The target was archease, a protein from a Euryarchaeota archaeon. Its binding site combined a β-strand edge with a neighbouring helix, and the binder was a nanobody, numbered here sequentially along its chain. All structures and outcomes were computed predictions, with nothing measured in an assay.

Target sequence: MRYEEIEHTADVGIRAYGRDLDELFVNAAEGMFSLIADLSEVKPVGEIEVRLQGDDLPTLFLRWLGELLYIHETQRFLFSSFDVHVVGRSLEGHARGEAIDKDRHELKLVIKAVTRHGLTVDPEKGIAEVIFDI

Starting nanobody: QVQLQESGGGLVQSGGSLRLSCAASRNIRAFYNAGWYRQAPGNQRELVASISWTGTVLYVDSVKGRFTISRDIAENTVYLQMNSLNPEDTAVYYCKGFDRENGEDSEYWGKGTQVTVSS

Predicted structure:
């Protein structure tokens, strides 16, 4: 299992699984965008390159998801594949997708923010959890 | 009222280079998030490249490796360096700025600059 949806009050979240930090960050991003849209219709014809740092691992995770969400909102872009390399408190990542096409893409949930509520990143257990504001 | 002004367009031969600039009329945060779009005759306006608040850059595959977006926040200017141009790059290029102030989102568009690439 790569990720699963979790319930929290009136909001929604995900629990991501991975054998290492790279996999956790990738699977979390895929899980977040699976809530936003049907990713099977998102062609990987554009790419971002992301370089981020955080004071700690949960902050780095939050910044990873937050940057993707922000680009989605401001550039009207959907991501369907992800690649991440985490070293210490730094991340180099890529995400691929395309501009939103109202005729092809089925949008589902609008995520307003990635929150710190219940935010956990536990590489020893191979899980990460995050709640989204909708 | 913020105004965006593009410059640097023109006529260039295939394989050539151009550098587009987009400047804001006032000091604002419009270029913390900025993008370049283009529109060829008979087509819809399409995203070419963007740069986010954190400096993350996005390129569509048709320009990746040939175009470079950058910005100078202190000068309120965003740039598009276009190398290895081909006739398919012929279009009007528009710059877009995005600003969020007092919880309000604003988009700003330039008037466009023509880029024509001849064979």

At the outset, binder Tyr59 and Asp61 paired backbone to backbone with target Glu47 and Val45, while binder Leu58 lay against target Ile48 and Phe77. Ser52, Thr54 and Thr56 of CDR2 hydrogen-bonded to Glu67 on the target helix, and CDR3 reached target Thr74 and Arg76. Each step applied swaps to the parent sequence, meaning the best nanobody so far.

The first step, V57L/L58K/F98Y/R100L, ranked far worse and was discarded. No reliable binding mode emerged. Lysine would have brought a charge against hydrophobic target Ile48 and Phe77, a plausible penalty, although the four swaps could not be separated.

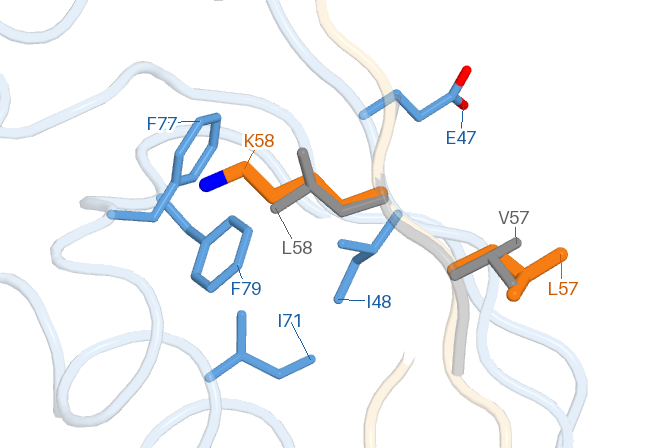
L58K and V57L are overlaid on the parent's pose near target Glu47, Ile48 and Phe77, with old side chains gray, new ones orange and target residues blue. The close-ups each come from a single predicted structure, whose polar contacts are dashed; the discussion ignores those that don't recur across predictions.

N33R/V57N/K96R/F98L was predicted to diminish binding sharply and was also dropped. In the parent sequence, Asn33 touched target Tyr70, while Lys96 and Phe98 engaged target Thr74. The variant could not be placed with confidence, so crowding of the helix by the long arginines remained conjecture.

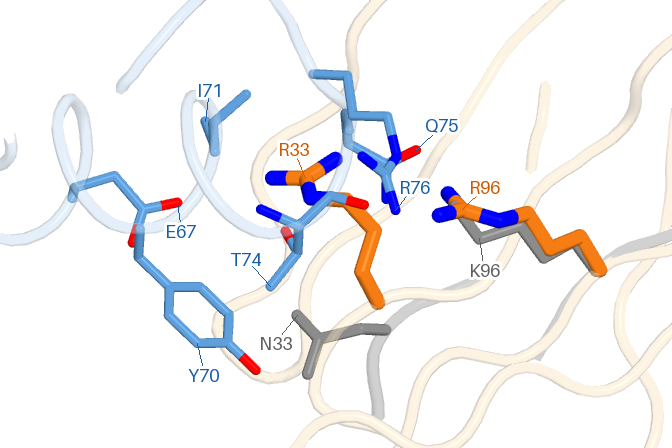
N33R and K96R are superimposed on the parent's pose beside target Tyr70, Thr74 and Gln75.

L58M alone was predicted to destabilize the complex severely, leaving the parent sequence unchanged. Methionine is hydrophobic too, yet the model lost any dependable pose. This suggested that target Ile48 and Phe77 favored the compact, branched shape of leucine over a flexible, unbranched chain.

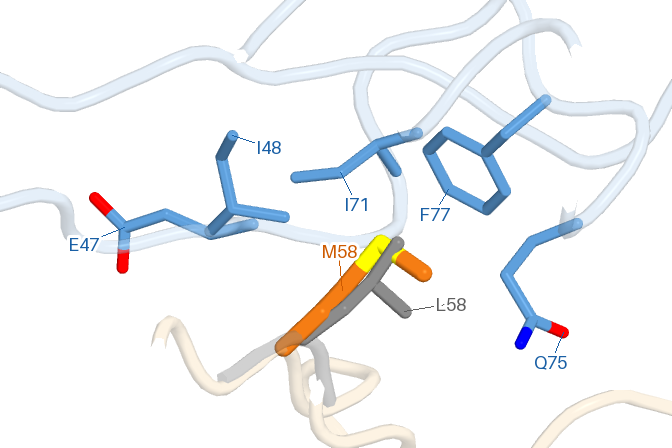
L58M is shown with target Ile48, Ile71 and Phe77.

With S50H/S52K/L58D/F98W, predicted affinity fell steeply, and the variant was rejected. Its orientation was uncertain. Larger residues replaced the serines facing target Gln75 and Glu67, and a carboxylate replaced the leucine beside target Ile48; either crowding or a buried charge could have been responsible.

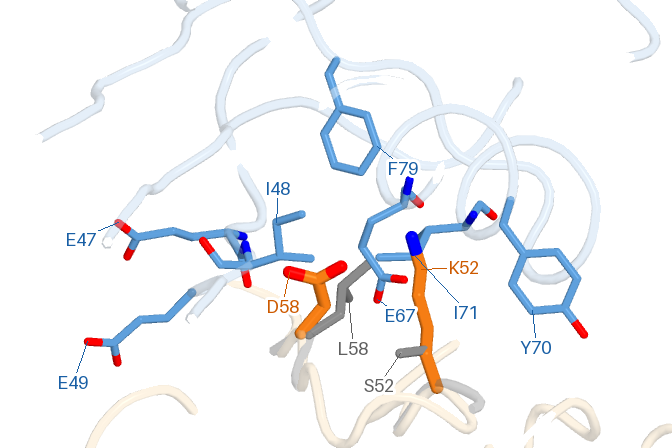
L58D and S52K are laid onto the parent's pose near target Ile48, Glu67 and Ile71.

V57L ranked better and became the parent sequence. Both valine and leucine only grazed target Glu47, Ile48 and Glu49, so the contacts at this CDR2 position did not explain the gain.

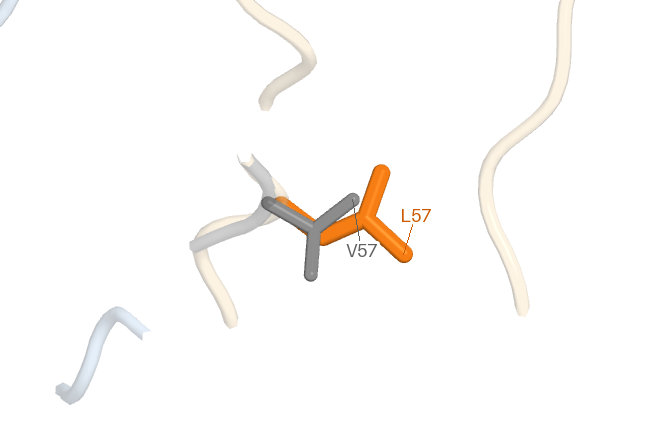
V57L is shown with no target residue near enough to draw.

N33F/S50H/L57M/R100Y was predicted to bind far worse and was set aside. In the new parent sequence, Asn33 hydrogen-bonded to target Thr74 and Gln75, and Arg100 formed a salt bridge with target Glu73. Trading these polar groups for aromatic bulk may have hurt, but no trustworthy pose was available to confirm it.

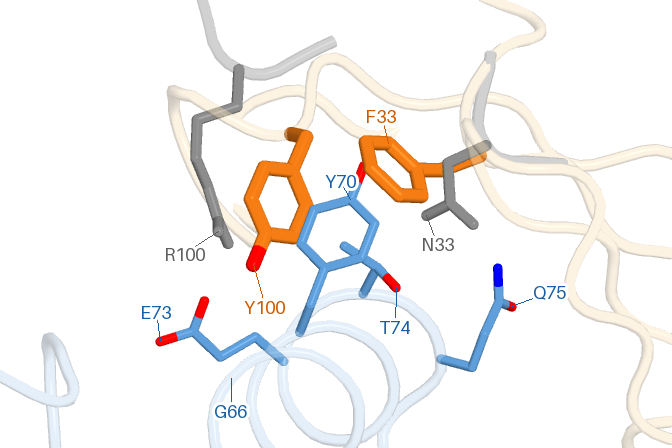
R100Y and N33F are overlaid on the parent's pose beside target Tyr70, Glu73 and Thr74.

W53G/E107D was predicted to boost binding, and both swaps were carried forward. In CDR3, Asp107 made a salt bridge with target Arg76, whereas Glu107 had no steady partner in the parent sequence. Binder position 53 only brushed target Tyr70 before and after. Nearby, binder Ser50 gained a hydrogen bond to target Gln75, and binder Ser52 lost its bond to target Glu67. The salt bridge plausibly helped, though neither swap was tested alone.

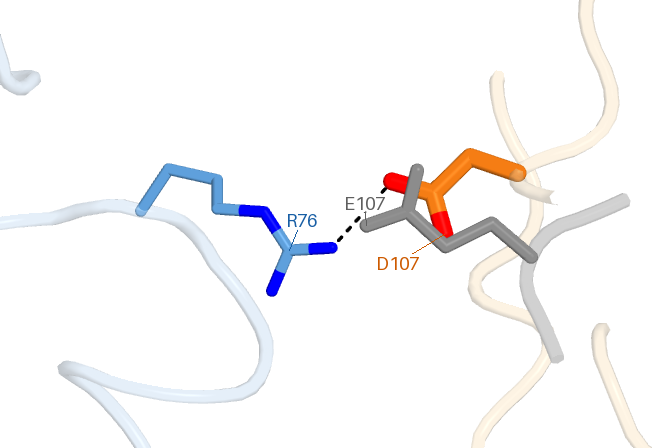
E107D is shown with target Arg76.

Y32A/N33L, in CDR1, ranked far worse and was not kept. Ala32 made a backbone hydrogen bond to target Tyr70, but Leu33 exchanged the asparagine's bonds with target Tyr70 and Thr74 for contact with target Gln75. The salt bridge from binder Asp107 also disappeared, suggesting a disturbance beyond the altered loop.

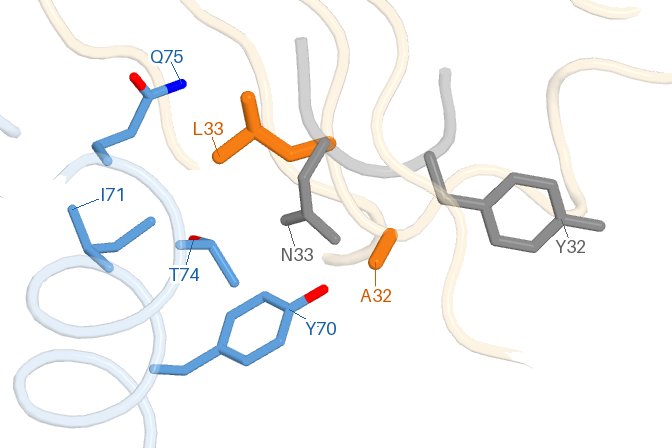
N33L and Y32A appear beside target Tyr70, Thr74 and Gln75.

T56V left predicted affinity about the same, so the parent sequence stood. Valine gave up the hydrogen bond to target Glu67 but rested against that residue and target Val50, while keeping contact with Ile48 and Ile71. The added packing apparently offset the lost hydroxyl.

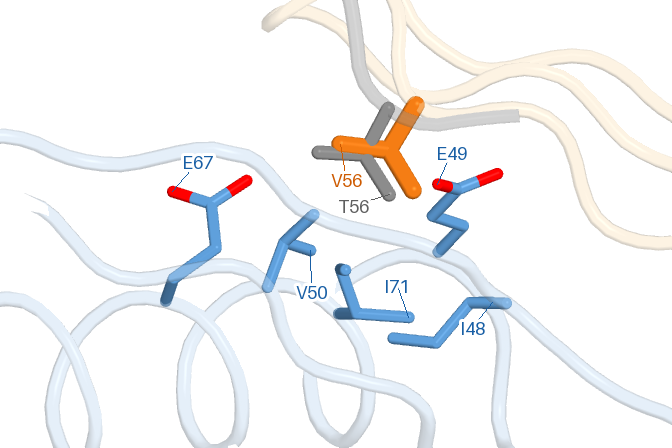
T56V is shown among target Ile48, Val50, Glu67 and Ile71.

N33L/T56S/F98V/D105L was predicted to stabilize the complex and was adopted. Leu33 now lay against target Ile71, Thr74 and Gln75, and Ser56 preserved the hydrogen bond to target Glu67. In CDR3, Val98 still touched target Thr74, while Leu105 reached target Glu73, which aspartate might have repelled. Binder Tyr37 and Ser52 regained hydrogen bonds to target Gln75 and Glu67, respectively. N33L had thus appeared in both a loss and a gain, showing why a swap cannot be judged from one combination.

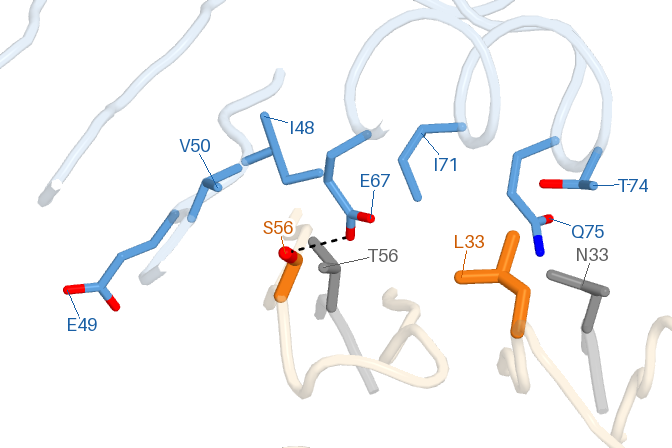
T56S and N33L appear with target Val50, Glu67, Ile71 and Gln75.

Predicted affinity decreased with S50T, and serine was retained. Either residue touched target Gln75, but binder Leu47 lost its own contact with that glutamine. The extra methyl group probably disturbed a close fit, despite a new backbone hydrogen bond from binder Tyr32 to target Tyr70.

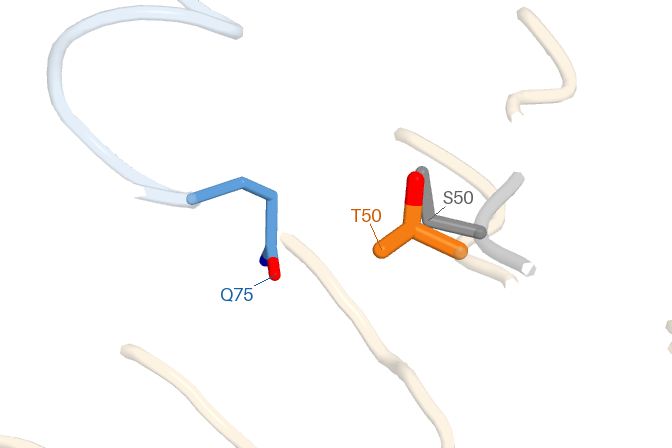
S50T is shown next to target Gln75.

L58W/L105F was predicted to bind much worse and was discarded. Trp58 spread onto target Gly46 and Glu47 as well as Ile48 and Phe77, and Phe105 met target Thr74 instead of Glu73. The nanobody shifted, and its Tyr37, Leu47 and Ser50 all lost their interactions with target Gln75. The larger rings seemed to gain local contact at the expense of the overall fit.

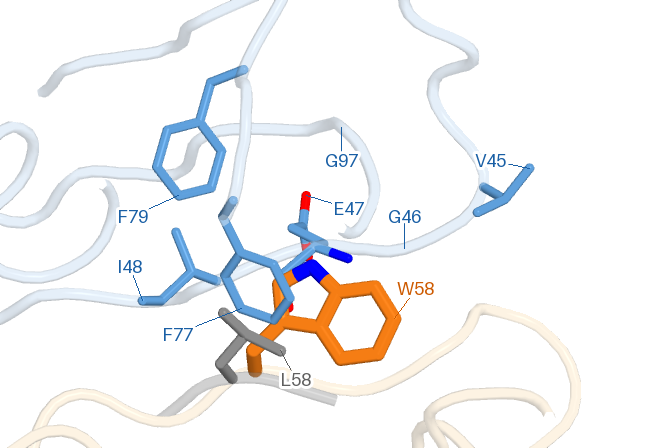
L58W is shown with target Gly46, Glu47, Ile48 and Phe77.

T54I/K96N/R100K increased predicted affinity and supplied the next parent sequence. Ile54 surrendered a hydrogen bond to target Glu67 but stayed against it and reached target Leu52. In CDR3, Asn96 lost the lysine's bond to the backbone of target Thr74, and Lys100 only skimmed target Glu73, the arginine's salt-bridge partner. The new hydrophobic contact may have outweighed these polar losses, although no variant isolated it.

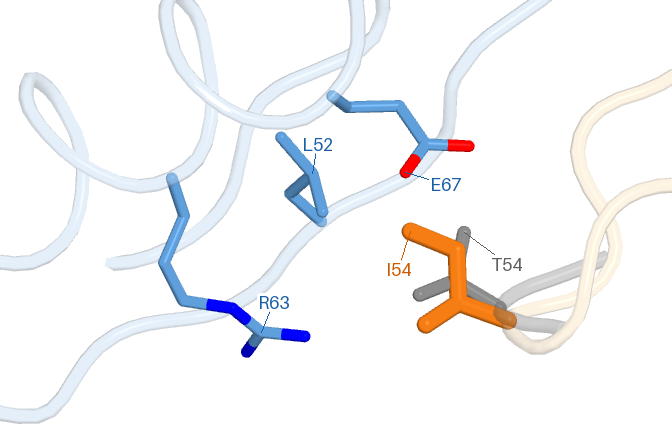
T54I appears with target Leu52, Arg63 and Glu67.

S52F/I54P/S56T/L57Y ranked far below the parent sequence, which was kept. The original CDR2 residues had bonded to target Glu67, touched target Leu52 and, through the backbone of Leu57, paired with target Glu49. No convincing pose remained, perhaps because aromatic bulk and a rigid proline distorted the loop.

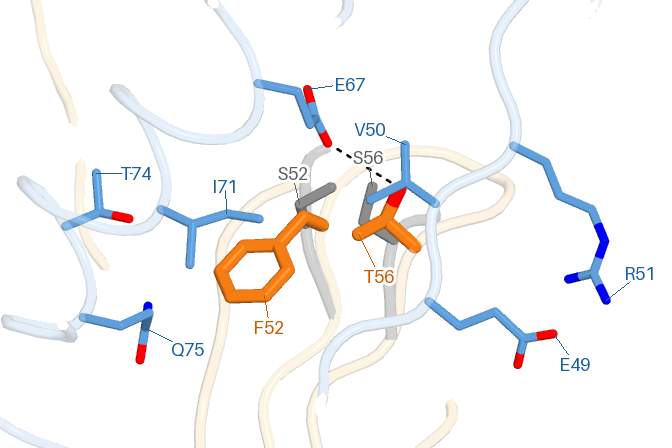
S56T and S52F are shown near target Val50, Glu67 and Ile71.

Y32F/L58H was predicted to diminish binding greatly and was rejected. The model could not settle on an arrangement. Binder Tyr32, which had leaned on target Tyr70, lost only a hydroxyl, so the polar histidine facing target Ile48 and Phe77 was the likelier cause.

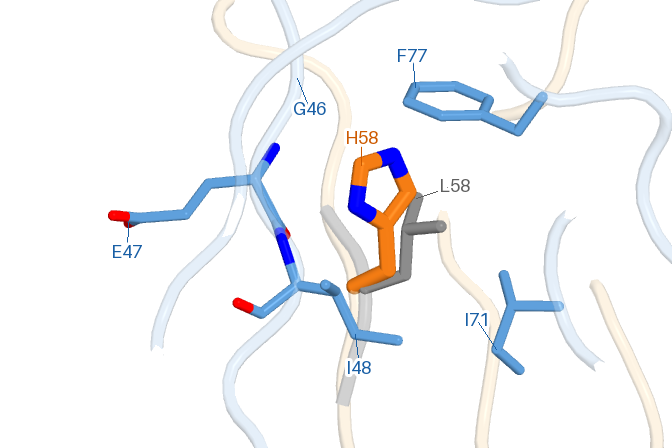
L58H is superimposed on the parent's pose near target Ile48, Ile71 and Phe77.

I54H/S56I/N96H ranked worse and was not adopted. His54 hydrogen-bonded to target Glu67 but left target Leu52, Ile56 traded its bond to target Glu67 for contact with Ile71, and His96 found no steady partner. Binder Ser52 and Leu57 also lost their hydrogen bonds, suggesting that the bulkier CDR2 sat less well.

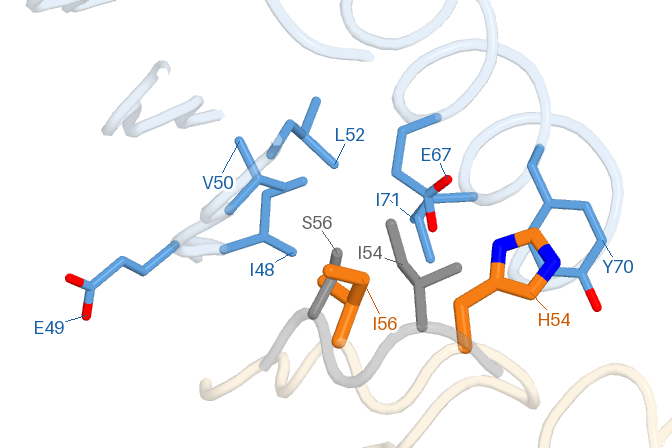
S56I and I54H appear among target Val50, Leu52, Glu67 and Ile71.

Y32A/S52G/L57I/L58R was predicted to destabilize the complex markedly and was dropped. It removed the ring touching target Tyr70 and the hydroxyl facing target Glu67, and again put a charge at binder position 58. Without a reliable pose, their separate effects were unclear.

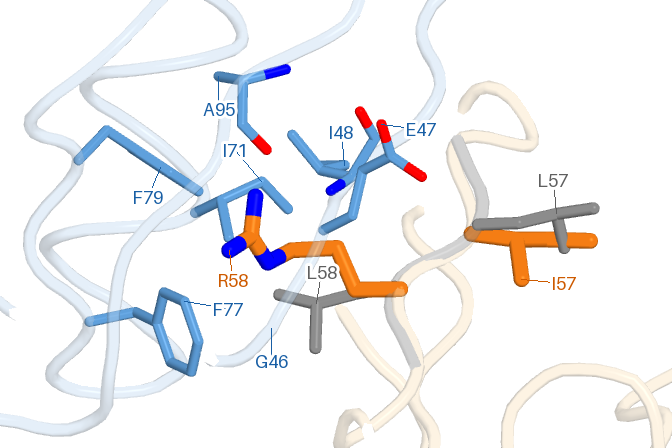
L58R and L57I are laid onto the parent's pose beside target Glu47, Ile48 and Phe77.

The best design overall was therefore the one produced by T54I/K96N/R100K. Carrying N33L/W53G/T54I/T56S/V57L/K96N/F98V/R100K/D105L/E107D, it ranked far better than the start, and its interface was predicted with confidence.

Final nanobody: QVQLQESGGGLVQSGGSLRLSCAASRNIRAFYLAGWYRQAPGNQRELVASISGIGSLLYVDSVKGRFTISRDIAENTVYLQMNSLNPEDTAVYYCNGVDKENGELSDYWGKGTQVTVSS

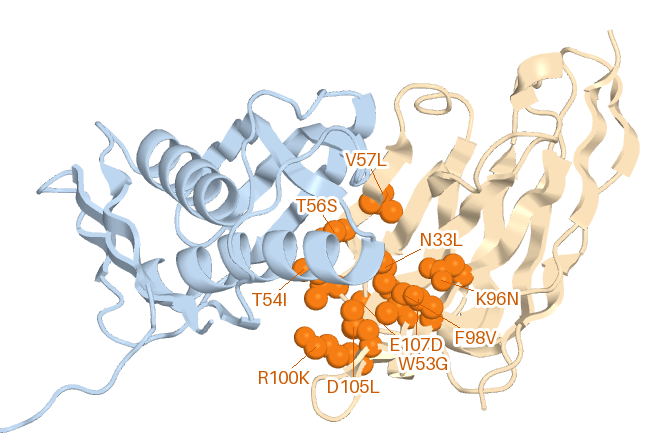
The final complex is shown with the target pale blue, the binder pale orange and the side chains that differ from the start as orange spheres.

The predictions favored a binder that followed the target strand, with the backbones of Leu57, Tyr59 and Asp61 bonded to target Glu49, Glu47 and Val45. Salt bridges from binder Asp61 and Lys64 to target Arg96 and Glu47 accompanied this pairing. Leucine at binder position 58 was the clearest preference: every variant replacing it ranked far worse, although only methionine was tested alone.

Along the helix, the favored binder kept small serines at 50, 52 and 56, the first against target Gln75 and the others bonding to target Glu67, though valine could stand in for threonine at 56. Aliphatic residues at binder positions 33, 54, 98 and 105 were favored in combination with other swaps. The predictions argued against charge or extra bulk at 58, larger side chains at 50 and probably 52, and changes that pulled the nanobody away from target Gln75.